Tuning a helical minibinder to a carrier domain

The target, a carrier domain-containing protein from Actinomycetes: MTSTTSAIQSGSGAVRDQITERIIGALAQVLKKDAATLAPTTRLFDDLGLDSTTVLELLMRLEEDLEVEFDTEGLEQQHFETVQTLSEYVVDQLAD

The starting binder, 93 residues long: SDIFYAILELKRLVKRRIKRGKKDIPASELDDILDKFADMDIDVDLLEKVLRLILRLLDRLAKRYKDFGDFIDKIERRVTRVFRRKIRRLRSQ

The target site combines hydrophobic side chains, including Val55, Leu56, Met60, Leu75 and Phe80, with acidic ones, including Glu63, Glu69, Asp71 and Glu73. The binder faces it with its first and third helices. All structures and effects here come from computation, not experiment. Each trial is compared with the parent, the best design so far.

1. Q: Binder Phe4 packs against target Ser52, Val55, Leu56, Leu75 and Phe80, while Arg12 touches Glu73 and hydrogen-bonds to Thr72's backbone. Do F4L and R12S reduce affinity? A: No, predicted affinity increases, and both are kept. Leu4 retains only target Ser52 and Leu56, and Ser12 grazes Glu73. Binder Arg16 now salt-bridges to that glutamate, perhaps given room by the smaller serine.

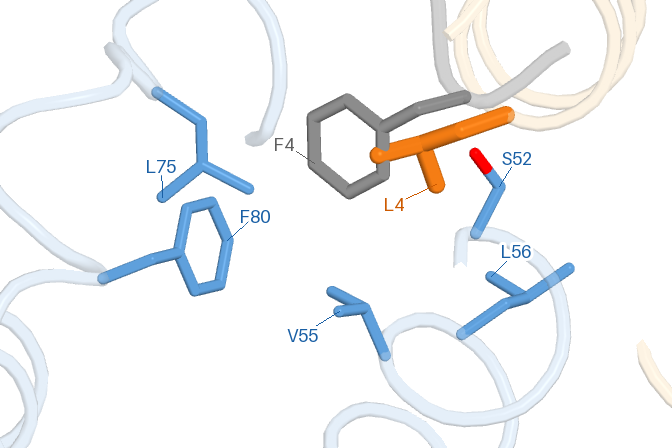
F4L beside target Ser52, Val55, Leu56, Leu75 and Phe80, with the old side chain gray, the new one orange and target residues blue. Throughout, dashed lines are the polar contacts of just the one model drawn; the text goes by what most predictions agree on, which may be fewer bonds.

2. Q: Binder Leu8 rests on target Thr72. With L8R, would the complex be more or less stable? A: Much less stable, by prediction. No reliable pose emerges, possibly because a charged group is poorly tolerated so near the hydrophobic patch.

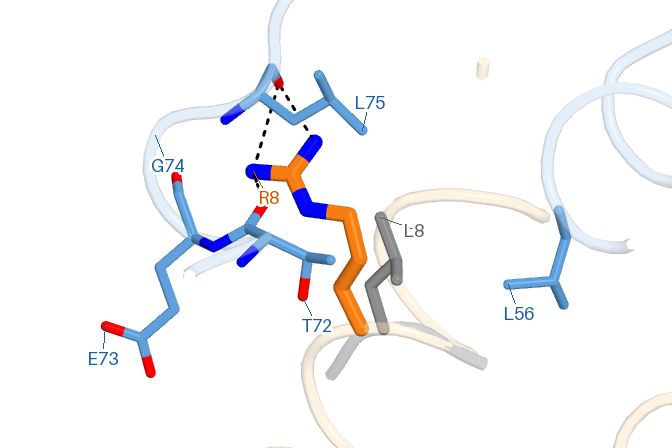
L8R with target Leu56, Thr72 and Leu75.

3. Q: Binder Arg56 packs against target Met60, Arg64 salt-bridges to Glu69, and Tyr65 hydrogen-bonds to Glu69. Is the R56L, R64T, Y65F variant tighter or looser than the parent? A: Predicted to be looser. Its placement is uncertain, but removing two positive charges and a hydroxyl probably suits this acidic surface badly.

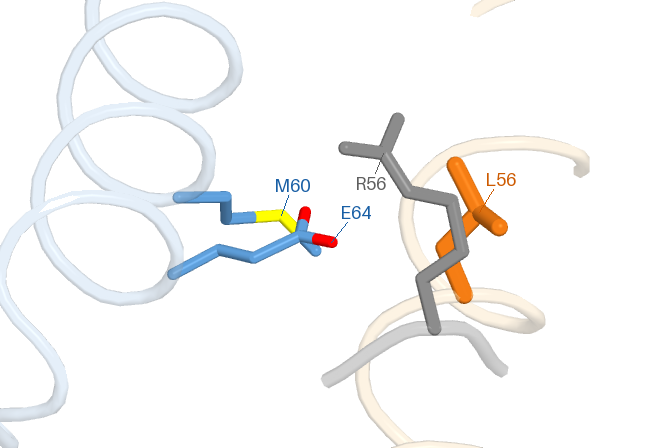
R56L with target Met60 and Glu64.

4. Q: Binder Leu4 touches target Ser52 and Leu56, and Leu8 touches Thr72. Does L4T with L8Y retain, exceed or fall short of the parent's binding? A: It falls far short in the prediction, with no dependable pose. Threonine may offer too little hydrophobic surface, or tyrosine too much bulk.

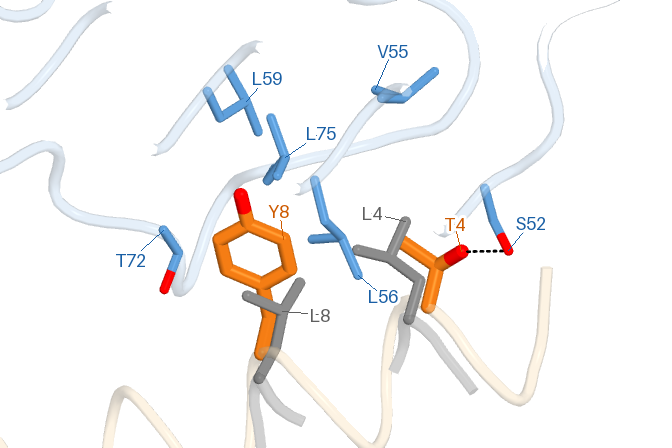
L4T and L8Y with target Ser52, Val55, Leu56 and Thr72.

5. Q: Binder Tyr5, in the first helix, has no consistent target contact in the parent. Does Y5W reduce affinity? A: No, computed affinity rises, and the mutation stays. Trp5 lies against target Leu75, Glu76, Gln77 and Phe80, so its larger ring seems to cover surface that tyrosine leaves unused.

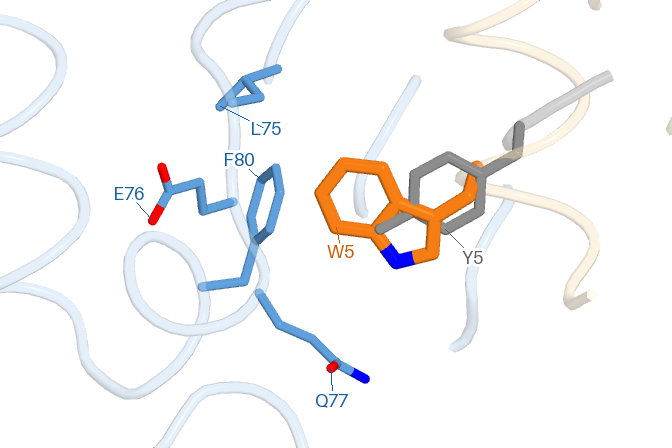
Y5W with target Leu75, Glu76, Gln77 and Phe80.

6. Q: Binder Asp2 grazes target Ser52, and Leu53 packs against Thr53 and Leu56. Would D2I and L53M make the complex more or less stable? A: Less stable, as modelled. Ile2 finds no lasting partner and Met53 keeps leucine's. A few contacts even appear elsewhere, so the contacts leave this loss unexplained.

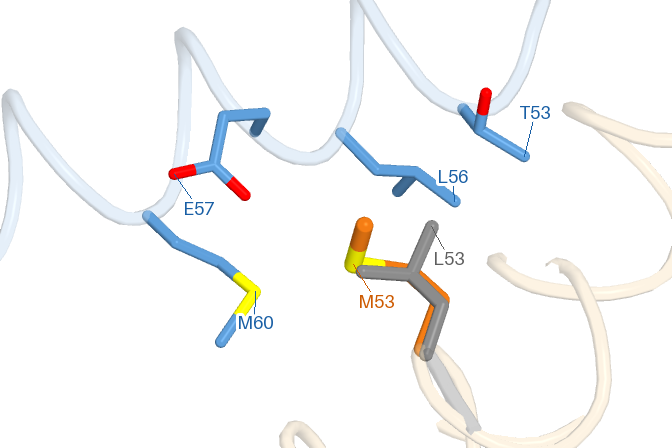
L53M with target Thr53, Leu56, Glu57 and Met60.

7. Q: Binder Arg60 salt-bridges to target Glu63 and both packs against Met60 and bonds to its backbone; Tyr65 hydrogen-bonds to Glu69. Is the R60H, Y65M variant tighter or looser? A: Looser, the model predicts. His60 touches target Glu64 instead, and Met65 only brushes Glu69. Losing polar bonds to the glutamates may be the cost.

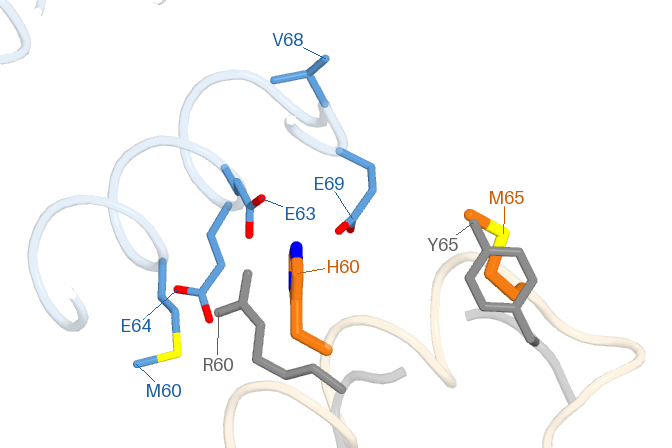
R60H and Y65M with target Met60, Glu63, Glu64 and Glu69.

8. Q: Binder Lys15 salt-bridges to target Glu69, and Arg60 to Glu63. Does K15M with R60Y retain, exceed or fall short of the parent's binding? A: It roughly retains predicted binding, and the parent stands. Met15 still packs against target Glu69, while Tyr60 meets Glu63 and Glu64 and bonds to the backbone of Glu63 and Val68, perhaps offsetting the lost salt bridges.

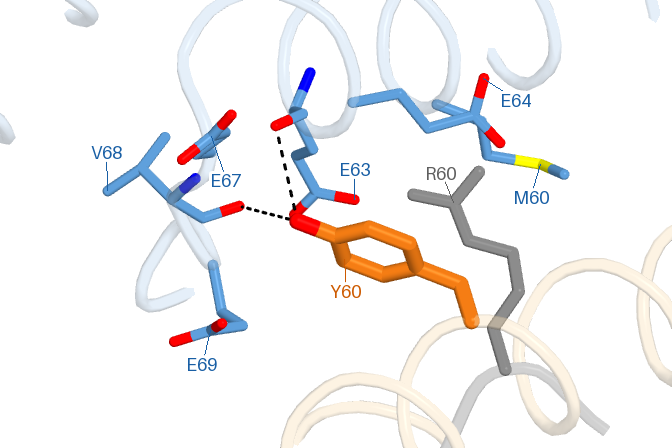
R60Y with target Glu63, Glu64 and Val68.

9. Q: Binder Leu4 now contacts target Ser52, Val55, Leu56 and Phe80, and Tyr65 bonds to Glu69. Do L4F and Y65K reduce affinity? A: Yes, predicted affinity drops sharply. Phe4 adds target Leu59 and Leu75, but binder Trp5 loses Phe80, Lys11 and Ser12 lose contacts with Thr72, and Lys65 holds nothing steadily. The ring may displace its neighbors, though either mutation could be responsible.

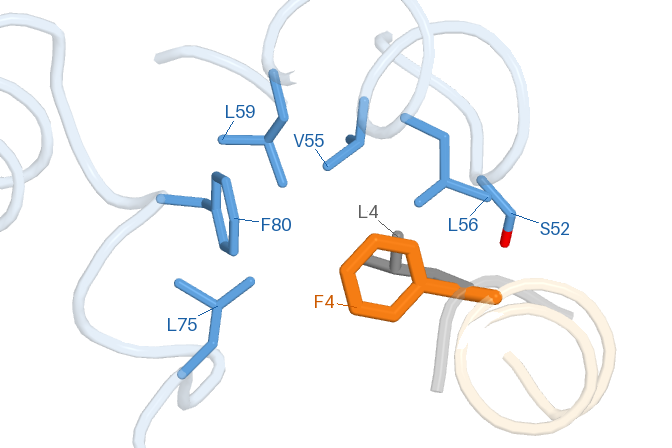
L4F with target Val55, Leu56, Leu59, Leu75 and Phe80.

10. Q: Binder Ser12 now hydrogen-bonds to target Thr72 and packs against Glu73. Would S12F make the complex more or less stable? A: Less stable, by computation. Phe12 still touches target Glu73, but the Thr72 bond disappears, as does binder Arg16's salt bridge. A bulky nonpolar ring seems ill suited to this polar loop.

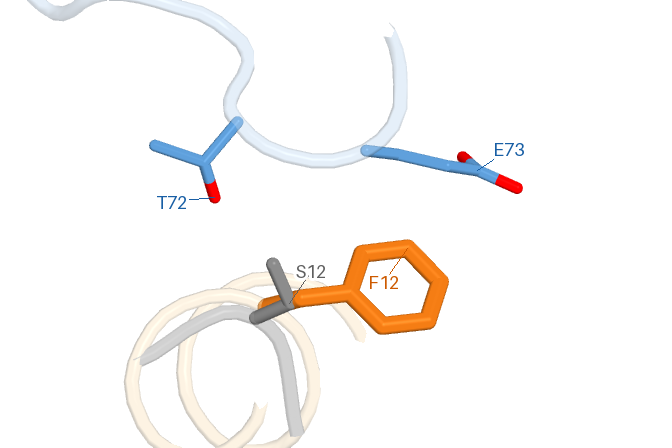
S12F with target Thr72 and Glu73.

11. Q: Binder Arg60 engages target Met60 and Glu63, while Tyr65, in a loop, bonds to Glu69. Is the R60A, Y65H variant tighter or looser? A: Predicted to be tighter, so it becomes the parent. Ala60 makes no regular contact, but His65 both bonds to and packs against target Glu69, and binder Leu8 and Lys15 gain backbone bonds to target Thr72 and Phe70. Arg60 appears dispensable, which points toward position 65 as the trouble in trial 7.

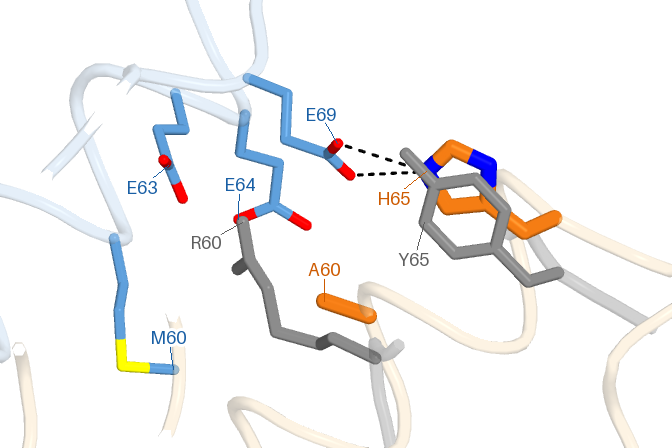
R60A and Y65H with target Met60, Glu63 and Glu69.

12. Q: Binder Ile3 packs against target Ser52, and Arg64 salt-bridges to Glu63 and Glu69. Does I3T with R64Y retain, exceed or fall short of the parent's binding? A: Modelled binding falls far short. Thr3 scarcely reaches target Ser52, and Tyr64 merely rests on Glu69. Losing the charge between two glutamates is a plausible cause, though untested alone.

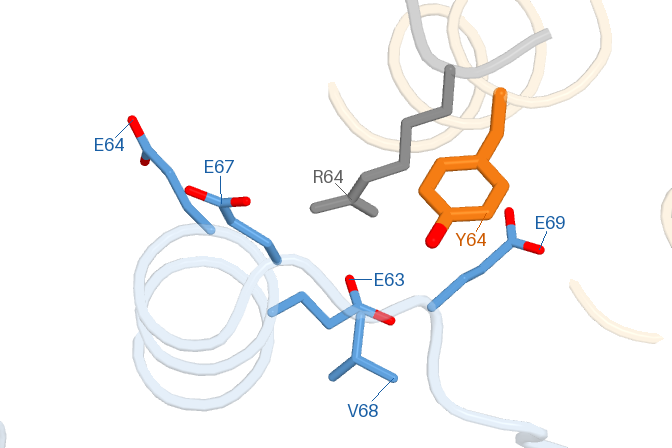
R64Y with target Glu63 and Glu69.

13. Q: Binder Lys15 salt-bridges to target Glu69 and bonds to Phe70's backbone. Does K15R reduce affinity? A: No, affinity is predicted to increase, and arginine is carried forward. Arg15 packs against and salt-bridges to both target Glu69 and Asp71, probably because its broad guanidinium group can span the two acids.

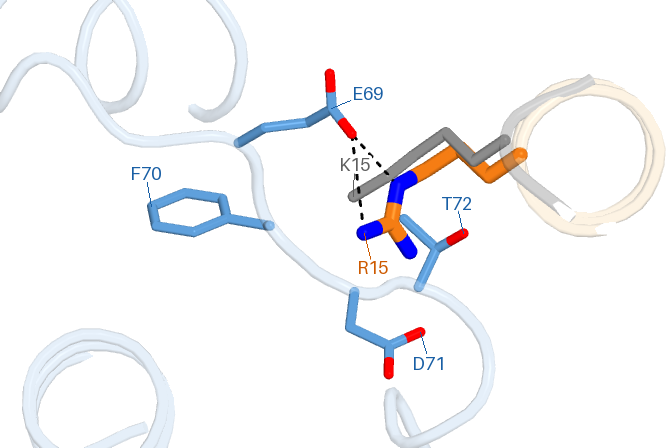
K15R with target Glu69, Phe70 and Asp71.

14. Q: Binder Ser12 hydrogen-bonds to target Thr72, and His65 to Glu69. Would S12L and H65N make the complex more or less stable? A: Far less stable, the model suggests. Leu12 keeps only the packing against target Glu73, and Asn65 has no steady partner. Both hydrogen bonds are gone, and either loss could matter.

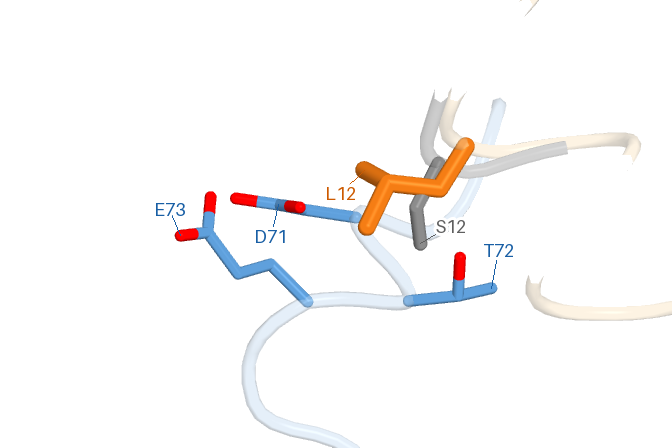
S12L with target Asp71, Thr72 and Glu73.

15. Q: Binder Ser12 bonds to target Thr72, and Arg15 pairs with Glu69 and Asp71. Is the S12N, R15I variant tighter or looser? A: Looser, in the prediction. Asn12 bonds to target Glu73 instead, and Ile15 only packs against Glu69. The shifted hydrogen bond probably cannot make up for the missing salt bridges.

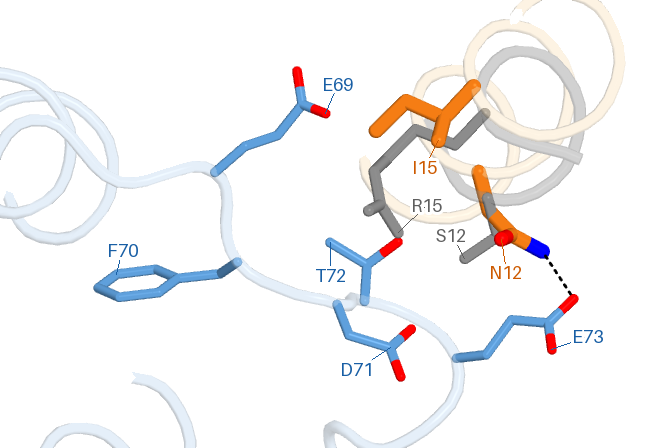
S12N and R15I with target Glu69, Asp71, Thr72 and Glu73.

16. Q: Binder Ser1 grazes target Ser52, Ile7 packs against Leu56, and Leu57 skims Met60. Does the S1L, I7M, L57F variant retain, exceed or fall short of the parent's binding? A: Computed binding falls short. Leu1 reaches target Phe45, Met7 meets Ser52, Thr53 and Leu56, and Phe57 covers Leu56 and Met60. Yet binder Leu8 loses Leu56 and Lys11 loses Thr72, suggesting crowding.

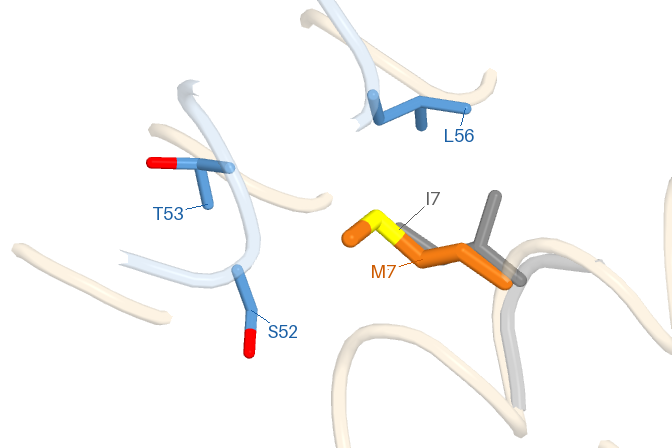
I7M with target Ser52, Thr53 and Leu56.

17. Q: Binder Ile7 touches target Leu56, Lys11 engages Glu63, Phe70 and Thr72, and Leu57 skims Met60. Do I7V, K11Y and L57M reduce affinity? A: No, predicted affinity rises, and all are kept. Val7 still touches target Leu56, Tyr11 hydrogen-bonds to Glu63 and packs against Thr72, and Met57 covers Leu56 and Met60. Binder Arg64 gains salt bridges to target Glu63 and Glu69. A smaller valine and flexible methionine may fill the space without crowding, but no mutation is isolated.

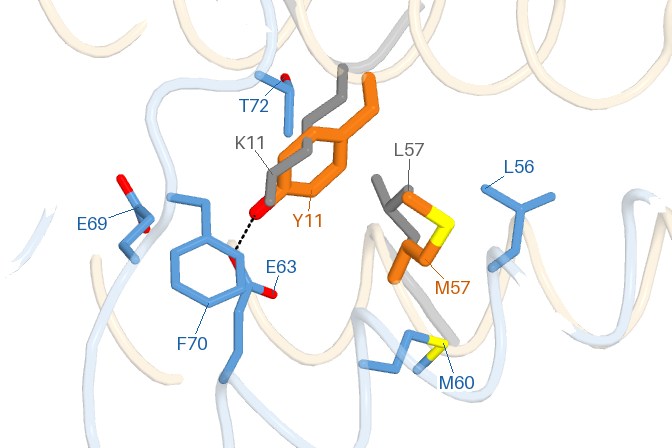
K11Y and L57M with target Leu56, Met60, Glu63 and Thr72.

The best design overall comes from trial 17 and carries F4L, Y5W, I7V, K11Y, R12S, K15R, L57M, R60A and Y65H. It has a confidently modelled interface and is predicted to bind far better than the start.

Its sequence: SDILWAVLELYSLVRRRIKRGKKDIPASELDDILDKFADMDIDVDLLEKVLRLILRMLDALAKRHKDFGDFIDKIERRVTRVFRRKIRRLRSQ

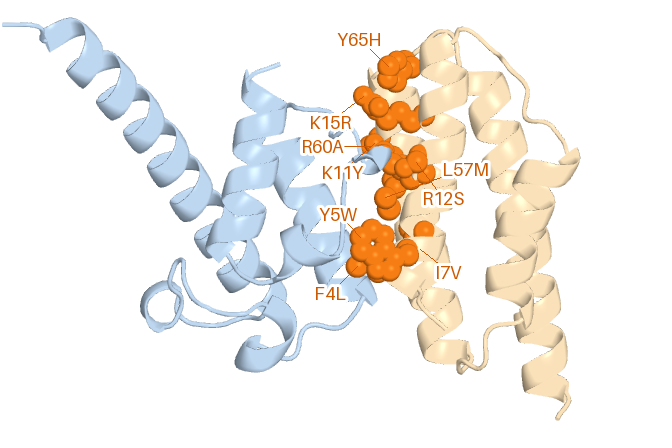
The final complex, with the target pale blue, the binder pale orange and side chains that differ from the start as orange spheres.

So what does this target want? Around its Leu56 and Met60, the predictions favor moderately sized nonpolar side chains: binder Leu4, Val7, Leu8, Leu53 and Met57. A large ring is favored at binder position 5, where tryptophan covers target Leu75 through Gln77 and Phe80.

Along the acidic stretch, they favor positive charges and hydrogen bonds. Binder Arg15 spans target Glu69 and Asp71, Arg16 meets Glu73, Arg56 meets Glu57, and Arg64 joins Glu63 and Glu69. Binder Tyr11 and His65 bond to target Glu63 and Glu69 respectively, and small, polar Ser12 to Thr72. Binder position 60 seems to need no contact.

The predictions disfavor arginine at binder position 8 and a bulky nonpolar group at 12. Less certainly, since those mutations come in groups, they disfavor removing the charge at 64, losing the hydrogen bond at 65, or overfilling the space around target Leu56. More contacts alone do not guarantee tighter predicted binding.